# Mutating a nanobody against 5-hydroxyisourate hydrolase

The starting design was a 122-residue nanobody (VHH), modelled against a surface of strands and loops on 5-hydroxyisourate hydrolase.

Target sequence: MSKITSHVLDASRGKPAEGVPISLERNNDGKWVELSKASTNSDGRAPDLWSDGMKLEAGIYRLTFDTQKYFQSIGVKGFYPHVPIVFEIHDAAQHYHVPLLISPFSYSTYRGS

Starting nanobody: QVQLVESGGGLVQPGGSLRLSCAASGRADFGRTMAMIAWFRQAPGQGLEAVATIITRFGKTYYADSVKGRFTISRDNSKNTLYLQMNSLRAEDTAVYYCAAAESLDDLNYYWGQGTLVTVSS

Here is the predicted structure of the unmutated complex.
């Protein structure tokens, strides 16, 4: 099923990052239009980010992770106020999994499976 | 068919050093099949704490704040072995240390060793 999903791992603690707010936006003619918002669950996943009835289209998308809220909730000061990840979808028939690995002063992303 | 076996634990004085090893066998291959490999510890009366990790695809390492600058995680893929070099040991480092590995970052179903005890005491 074509969709966009994400997963947040707290790499410094070796466990899923729960309670990370995520927004998903699509770029329409230079303007970002919000498609959804969700927060990660206890598994670090955001199943509500992509809801039934959403249709994937080719285009430029942005996932924004409120990692500051997460680190504040566990008493840690991080470097990043939030983490925006911009990517482009050419083939709307595929599933796009875009995970985020976080620590207080570093992050990494990649296209997962 | 994944087996992780820790060794190198023991009694050491504060300020001393130890090197822990974790030998992997079966389907566990720190160079190919494991996406995350790590050392965890559990002190008496405490929960599990991640001590140090390697995300194998990117070669990135992460450390708990309590051990930064004192512990170094490394691996030798030719020996299929994960190491933890522990320097400047303190009494609060006393714990059972566990080797852990997961095949996917998307589903952290860790395989665990049985643990090796480190006691830091004068």
């Amino acid at each position: 099923m074509s969709k966009i999903t994400s997963h947040v791992l707290d790499a410094s603690r070796g466990k899923p990052a729960e309670g990370v707010p995520i927004s998903l936006e699509r770029n329409n003619d230079g303007k970002w239009v919000e498609l959804s918002k969700a927060s990660t669950n206890s598994d670090g996943r955001a199943p509500d980010l992509w809801s039934d009835g959403m249709k994937l289209e080719a285009g430029i998308y942005r996932l924004t992770f409120d990692t500051q809220k997460y680190f504040q909730s566990i008493g840690v000061k991080g470097f990043y106020p939030h983490v925006p990840i911009v990517f482009e979808i050419h083939d709307a028939a595929q599933h796009y999994h875009v995970p985020l690995l976080i620590s207080p002063f570093s992050y990494s992303t990649y296209r997962g499976s | 068919q994944v087996q992780l076996v820790e060794s190198g634990g023991g009694l050491v004085q504060p300020g001393g050093s130890l090197r822990l090893s974790c030998a992997a066998s079966g389907r566990a291959d720190f160079g190919r099949t494991m996406a995350m490999i790590a050392w965890f510890r559990q002190a008496p009366g405490q929960g599990l704490e991640a001590v140090a990790t390697i995300i194998t695809r990117f070669g990135k390492t992460y450390y708990a704040d309590s051990v930064k600058g004192r512990f170094t995680i490394s691996r030798d893929n030719s020996k299929n072995t994960l190491y933890l070099q522990m320097n400047s040991l303190r009494a609060e480092d006393t714990a059972v240390y566990y080797c852990a590995a997961a095949e996917s970052l998307d589903d952290l179903n860790y395989y665990w060793g049985q643990g090796t005890l480190v006691t830091v005491s004068s």

Residues are numbered sequentially along each chain, not by an antibody scheme. Nothing was measured in a laboratory: every structure and outcome was a computed prediction.

The binder made most of its contacts through CDR2 and CDR3. In CDR2, Phe58 lay against the target's Leu101 and Tyr110, Lys60 hydrogen-bonded to target Ser108, and Tyr62 covered target Ala11, Ser12 and Ser103. In CDR3, Leu105 nestled against target Leu9, Leu101 and Tyr110, and Leu108 against target Leu9 and Lys15. Binder Asp106 hydrogen-bonded to target His97 and, through its backbone, to target His7 and Arg45.

The binder's own Tyr110 hydrogen-bonded to the backbone of target Gly14. Met36 of CDR1 touched the same glycine, and framework Ala50 met target Arg13.

## L105K

L105K was predicted to make a much looser binder than the starting design. The leucine had rested on the target's Leu9, Leu101 and Tyr110, and with lysine the nanobody could not be placed reliably. Burying a charge in this largely nonpolar patch was probably costly. The start remained the working design, the best so far and the parent of the next variant.

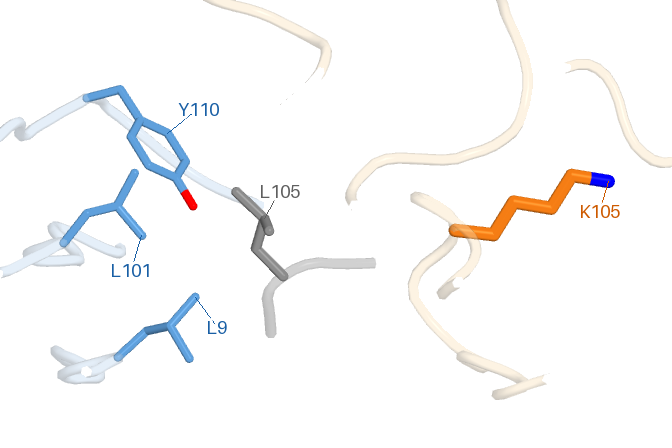
L105K laid onto the earlier pose, with the old side chain gray, the new one orange, and target Leu9, Leu101 and Tyr110 blue. Here and below, any dashes link polar atoms that lie close in one sampled model; the text goes by what most predictions agree on, which may be fewer bonds.

## T53H

Relative to the working design, T53H made a far poorer predicted binder. Thr53 in CDR2 had only grazed target Ala11, yet the histidine variant had no dependable pose. A residue with little contact can still have little room, and the ring may not have fitted.

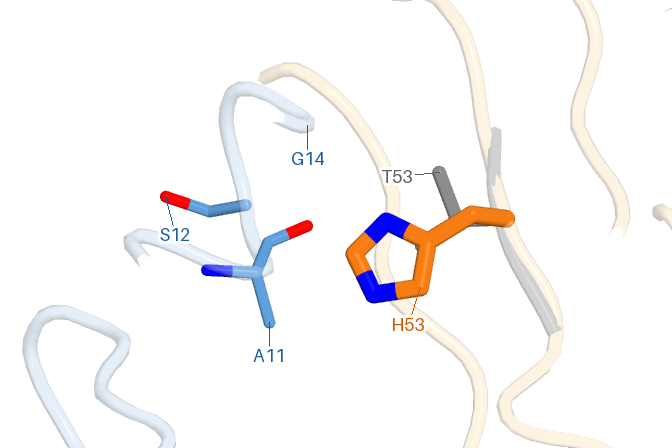
T53H laid onto the earlier pose, beside target Ala11, Ser12 and Gly14.

## D106H

D106H seemed to hurt predicted binding. The aspartate had hydrogen-bonded to target His7, Arg45 and His97, whereas the variant's placement was uncertain. Histidine is bulkier and lacks the negative charge that may suit this cluster of histidine and arginine side chains.

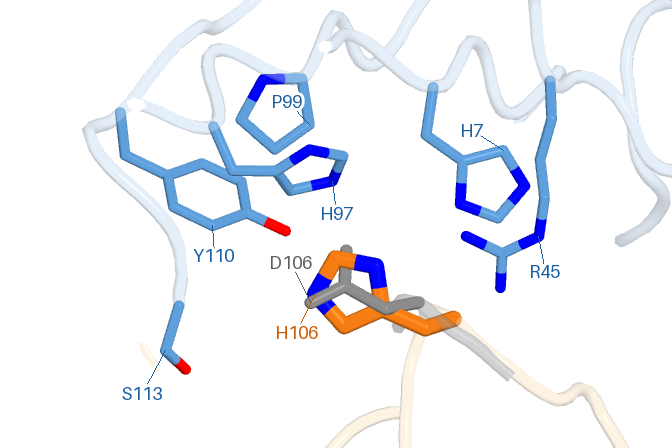
D106H near target His7, Arg45 and His97.

## Y62S

Y62S was flagged by the calculation as probably looser than the working design. Tyrosine had spanned target Ala11, Ser12 and Ser103, a surface that serine is presumably too short to cover. No trustworthy pose emerged to confirm this.

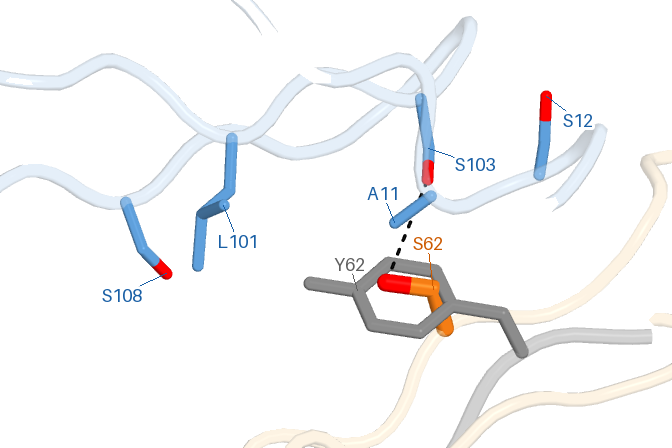
Y62S near target Ala11, Ser12 and Ser103.

## L105W

Set against L105W, the working design was expected to remain the better binder. Tryptophan kept the position hydrophobic but gave no well-defined complex. Its large indole may have overfilled the space that leucine occupied beside target Leu9, Leu101 and Tyr110.

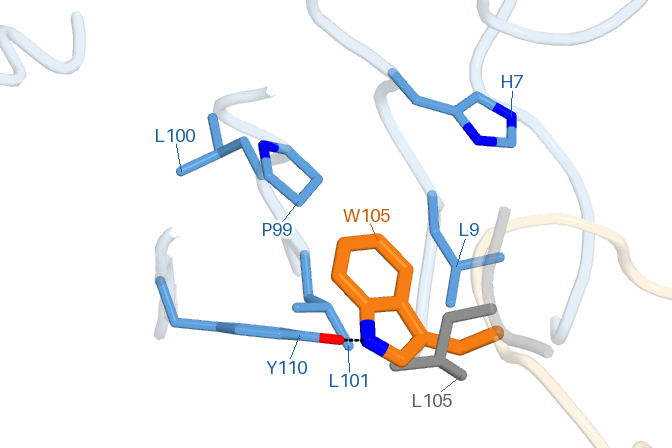
L105W among target residues including Leu9, Leu101 and Tyr110.

## Y110T

In the model, Y110T likely made the binder much looser than the working design. Binder Tyr110 had hydrogen-bonded to the backbone of target Gly14, and the variant could not be positioned with confidence. Threonine also carries a hydroxyl, but probably holds it too close to its own backbone to reach.

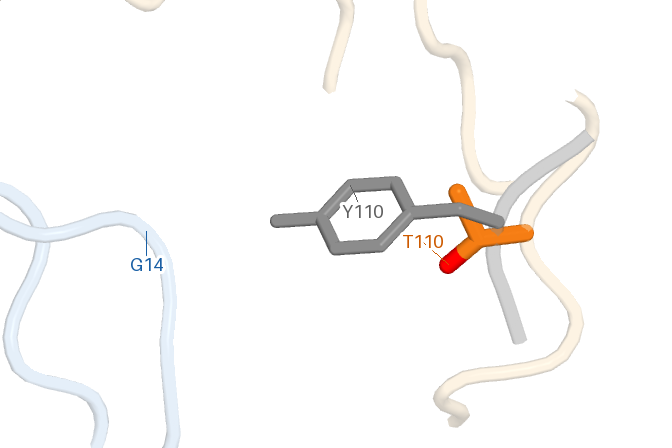
Binder Y110T laid onto the earlier pose, with target Gly14.

## L105F

Compared with the working design, L105F gave a poorer predicted binder. Leucine's contacts with target Leu9, Leu101 and Tyr110 gave way to an uncertain pose. Both aromatic replacements lost ground, though less than lysine did, suggesting that the site favored leucine's shape as well as its hydrophobicity.

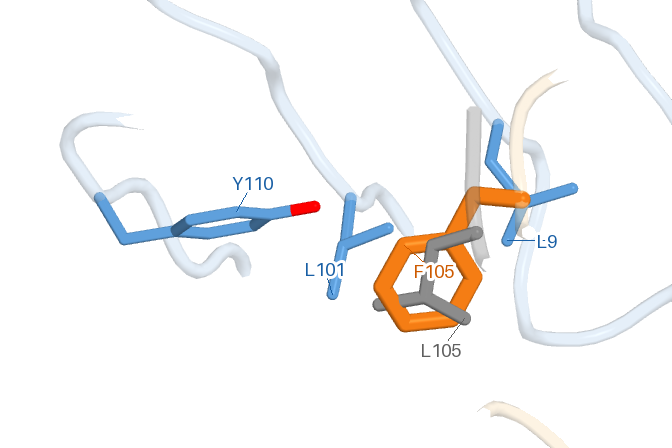
L105F beside target Leu9, Leu101 and Tyr110.

## D106I

D106I appeared to weaken modelled binding. No reliable pose replaced the one in which aspartate bonded to target His7, Arg45 and His97. Isoleucine's side chain cannot form hydrogen bonds, which plausibly made it a poor match for this polar region.

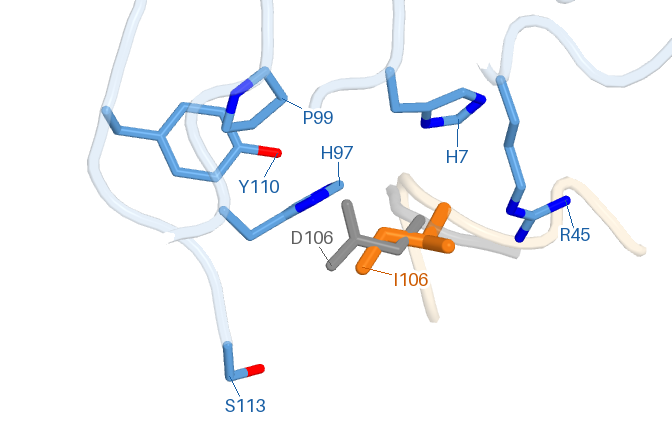
D106I near target His7, Arg45 and His97.

## R57W

The prediction marked R57W as probably looser than the working design. Arg57 in CDR2 had merely brushed target Tyr110 and Arg111, and the variant's position was unresolved. Such light contacts did not explain the loss. The working design was still the starting sequence.

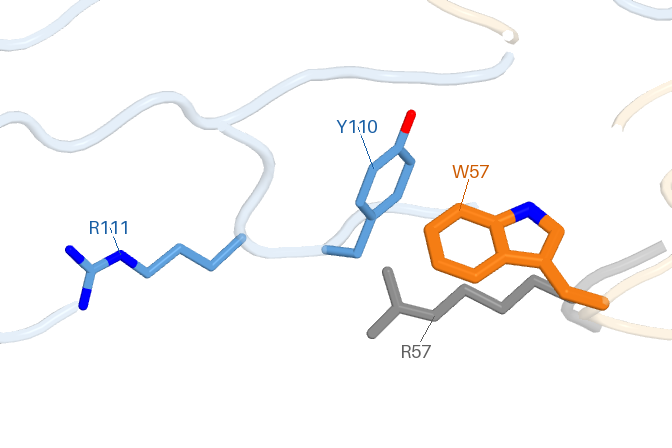
R57W beside target Tyr110 and Arg111.

## T61S

With T61S, the working design was predicted to be outperformed as a binder. Neither threonine nor serine at this CDR2 position kept a consistent contact with the target, but the interface shifted elsewhere. Binder Arg57 settled against target Tyr110. Meanwhile, binder Met36 left target Gly14, binder Leu105 left target Tyr110, and the backbone of binder Asp106 lost its bond to target His7.

Removing a methyl group may have let CDR2 adjust, although the contacts did not clearly account for the gain. T61S was carried forward as the new working design.

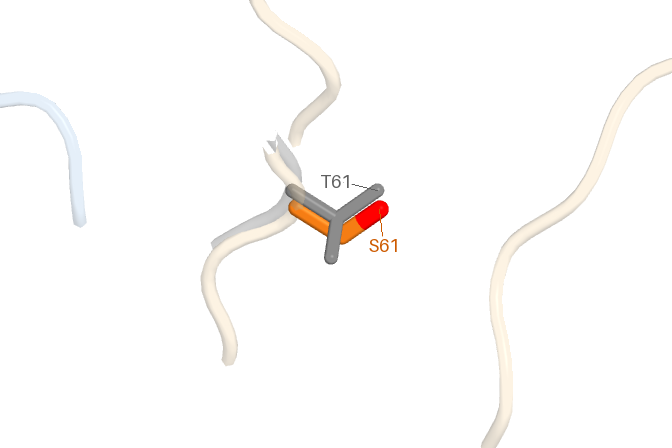
T61S, with no target residue close enough to be drawn.

## L108I

L108I likely loosened predicted binding relative to the T61S working design. Leucine had touched target Leu9 and Lys15, while isoleucine kept only Leu9, and binder Met36 returned to target Gly14. Isoleucine branches closer to the backbone, which may have fitted this surface less well. Leucine was retained.

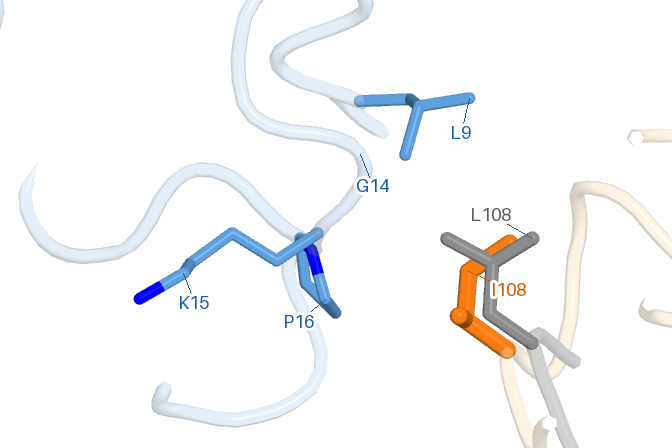
L108I with target Leu9, Gly14, Lys15 and Pro16.

## K60T

Relative to the working design, K60T made a better predicted binder. Lys60 had by then been hydrogen-bonding to target Ser106, and threonine made no lasting target contact. Over in CDR3, however, Asp106 came to rest against target His7, and Asp107 formed a salt bridge with target Arg45.

A hydrogen bond from a flexible lysine is often worth little, and the new CDR3 contacts may have outweighed it. The working design now carried K60T/T61S.

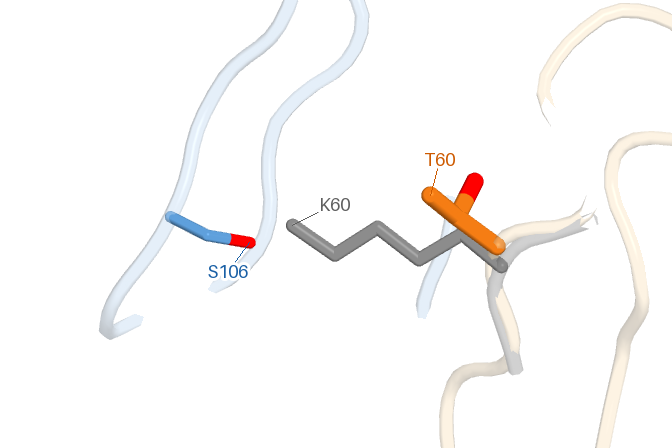
K60T beside target Ser106.

## Y62T

Y62T seemed to hurt computed binding severely. The tyrosine had still covered target Ala11, Ser12 and Ser103, and the threonine variant found no convincing placement. As with serine, a small hydroxyl-bearing side chain apparently could not stand in for the ring.

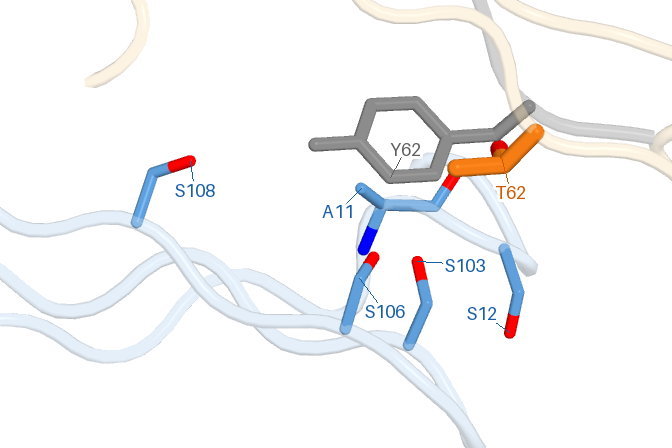
Y62T near target Ala11, Ser12 and Ser103.

## T53R

T53R was flagged in the prediction as probably far looser than the working design. In that design, binder Thr53 hydrogen-bonded to the backbone of target Ala11. With arginine, the complex was poorly defined. Histidine had also fared badly before that bond appeared, so crowding was the simplest inference for both.

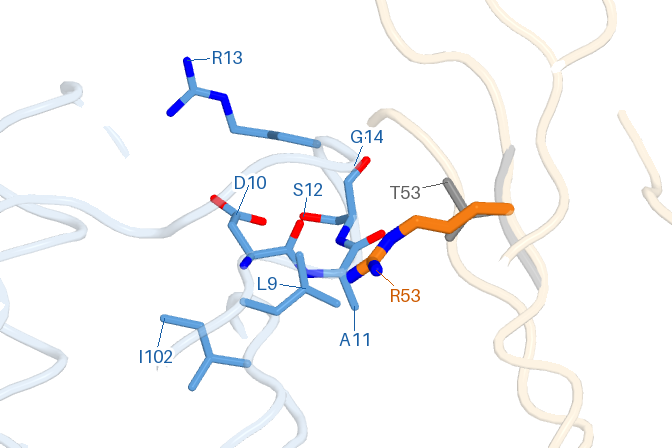
T53R laid onto the earlier pose, near target residues including Ala11, Ser12 and Arg13.

## D106Q

Against D106Q, the working design was expected to stay the better binder. Glutamine preserved the packing against target His7, the backbone bond to target Arg45 and the hydrogen bond to target His97. It gave up the hydrogen bond to His7, along with the negative charge. Together with the histidine and isoleucine results, this suggested a preference for a short, acidic side chain.

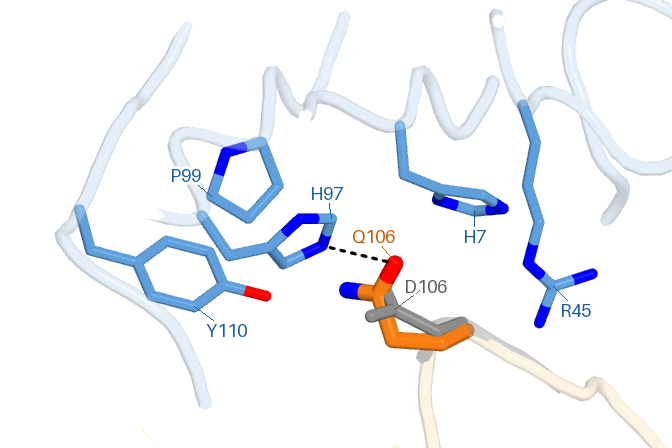
D106Q near target His7, Arg45 and His97.

## L108I on K60T/T61S

Added to K60T/T61S, L108I was again predicted to make a looser binder. Isoleucine kept target Leu9 but exchanged target Lys15 for Pro16. Binder Ile55 also lost its contact with target Leu101, and binder Asp107 its salt bridge with target Arg45. The Lys15 contact disappeared in both backgrounds, supporting the idea that leucine's shape mattered.

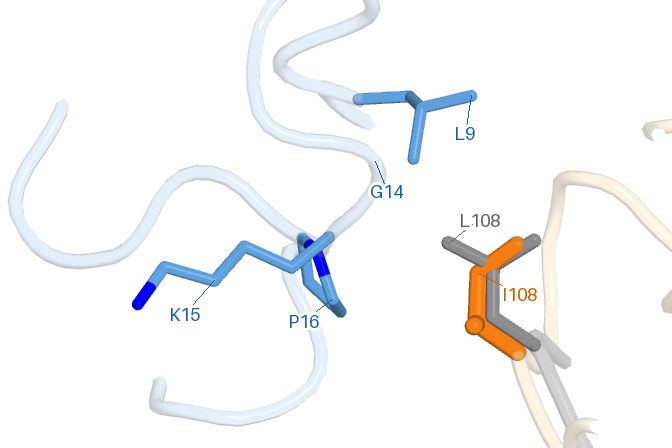
L108I beside target Leu9, Gly14, Lys15 and Pro16.

## Y62F

Relative to the working design, Y62F yielded a poorer predicted binder. Phenylalanine lay against target Ala11, Ser12 and Ser103 just as tyrosine had, so the contacts left the loss unexplained. The hydroxyl may have suited these serine-rich surroundings, although no specific hydrogen bond was identified.

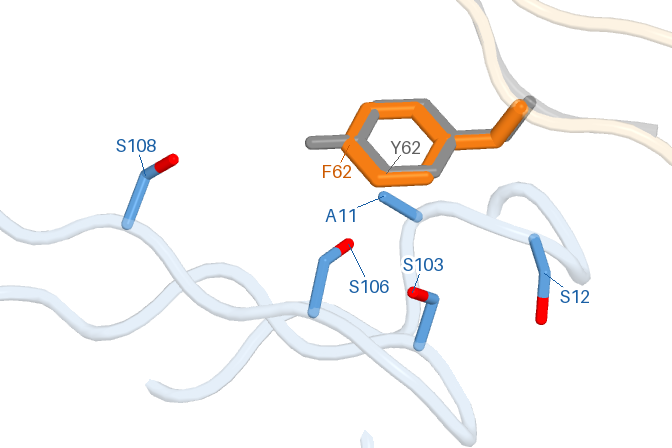
Y62F near target Ala11, Ser12 and Ser103.

## The final design: K60T/T61S

The best design overall carried K60T/T61S and was predicted to bind far better than the start, although its modelled interface was only moderately confident. Neither mutated residue held a steady contact with the target, so their benefits were probably indirect.

Final nanobody: QVQLVESGGGLVQPGGSLRLSCAASGRADFGRTMAMIAWFRQAPGQGLEAVATIITRFGTSYYADSVKGRFTISRDNSKNTLYLQMNSLRAEDTAVYYCAAAESLDDLNYYWGQGTLVTVSS

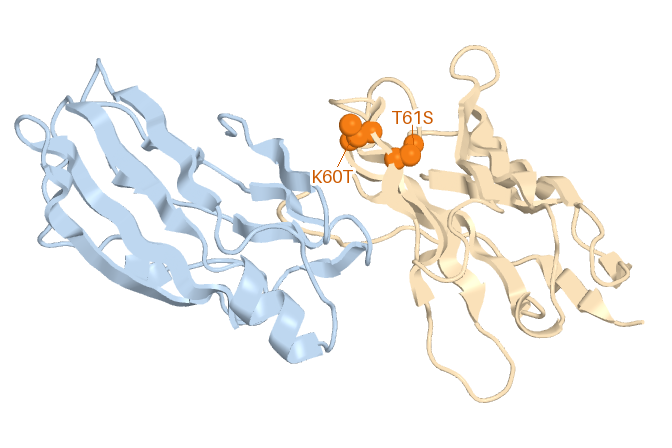
The whole final complex, with the target pale blue, the binder pale orange, and the K60T/T61S side chains as orange spheres.

## What this target wants from a binder

The predictions favored nonpolar side chains over the target's Leu9, Leu101 and Tyr110. Binder Met36, Leu105 and Leu108 gathered around target Leu9, binder Ile55 and Phe58 covered target Leu101, and binder Arg57 and Phe58 met target Tyr110. Leucine was preferred to every alternative tried at binder positions 105 and 108.

At the target's polar cluster of His7, Arg45 and His97, the favored arrangement was acidic, with binder Asp106 making hydrogen bonds and Asp107 a salt bridge. Along the target's Ala11 to Gly14 stretch, the predictions favored a compact threonine at binder position 53 and full tyrosines at 62 and 110. Small polar residues did better at binder positions 60 and 61.

The mutations that the predictions most strongly disfavored were bulky residues at binder position 53, lysine at 105, and threonine in place of tyrosine at 62 or 110. They also argued against aromatics at 105, tryptophan at 57 and serine at 62. Even the conservative L108I, Y62F and D106Q lowered predicted binding, so chemical similarity alone was not enough at these positions.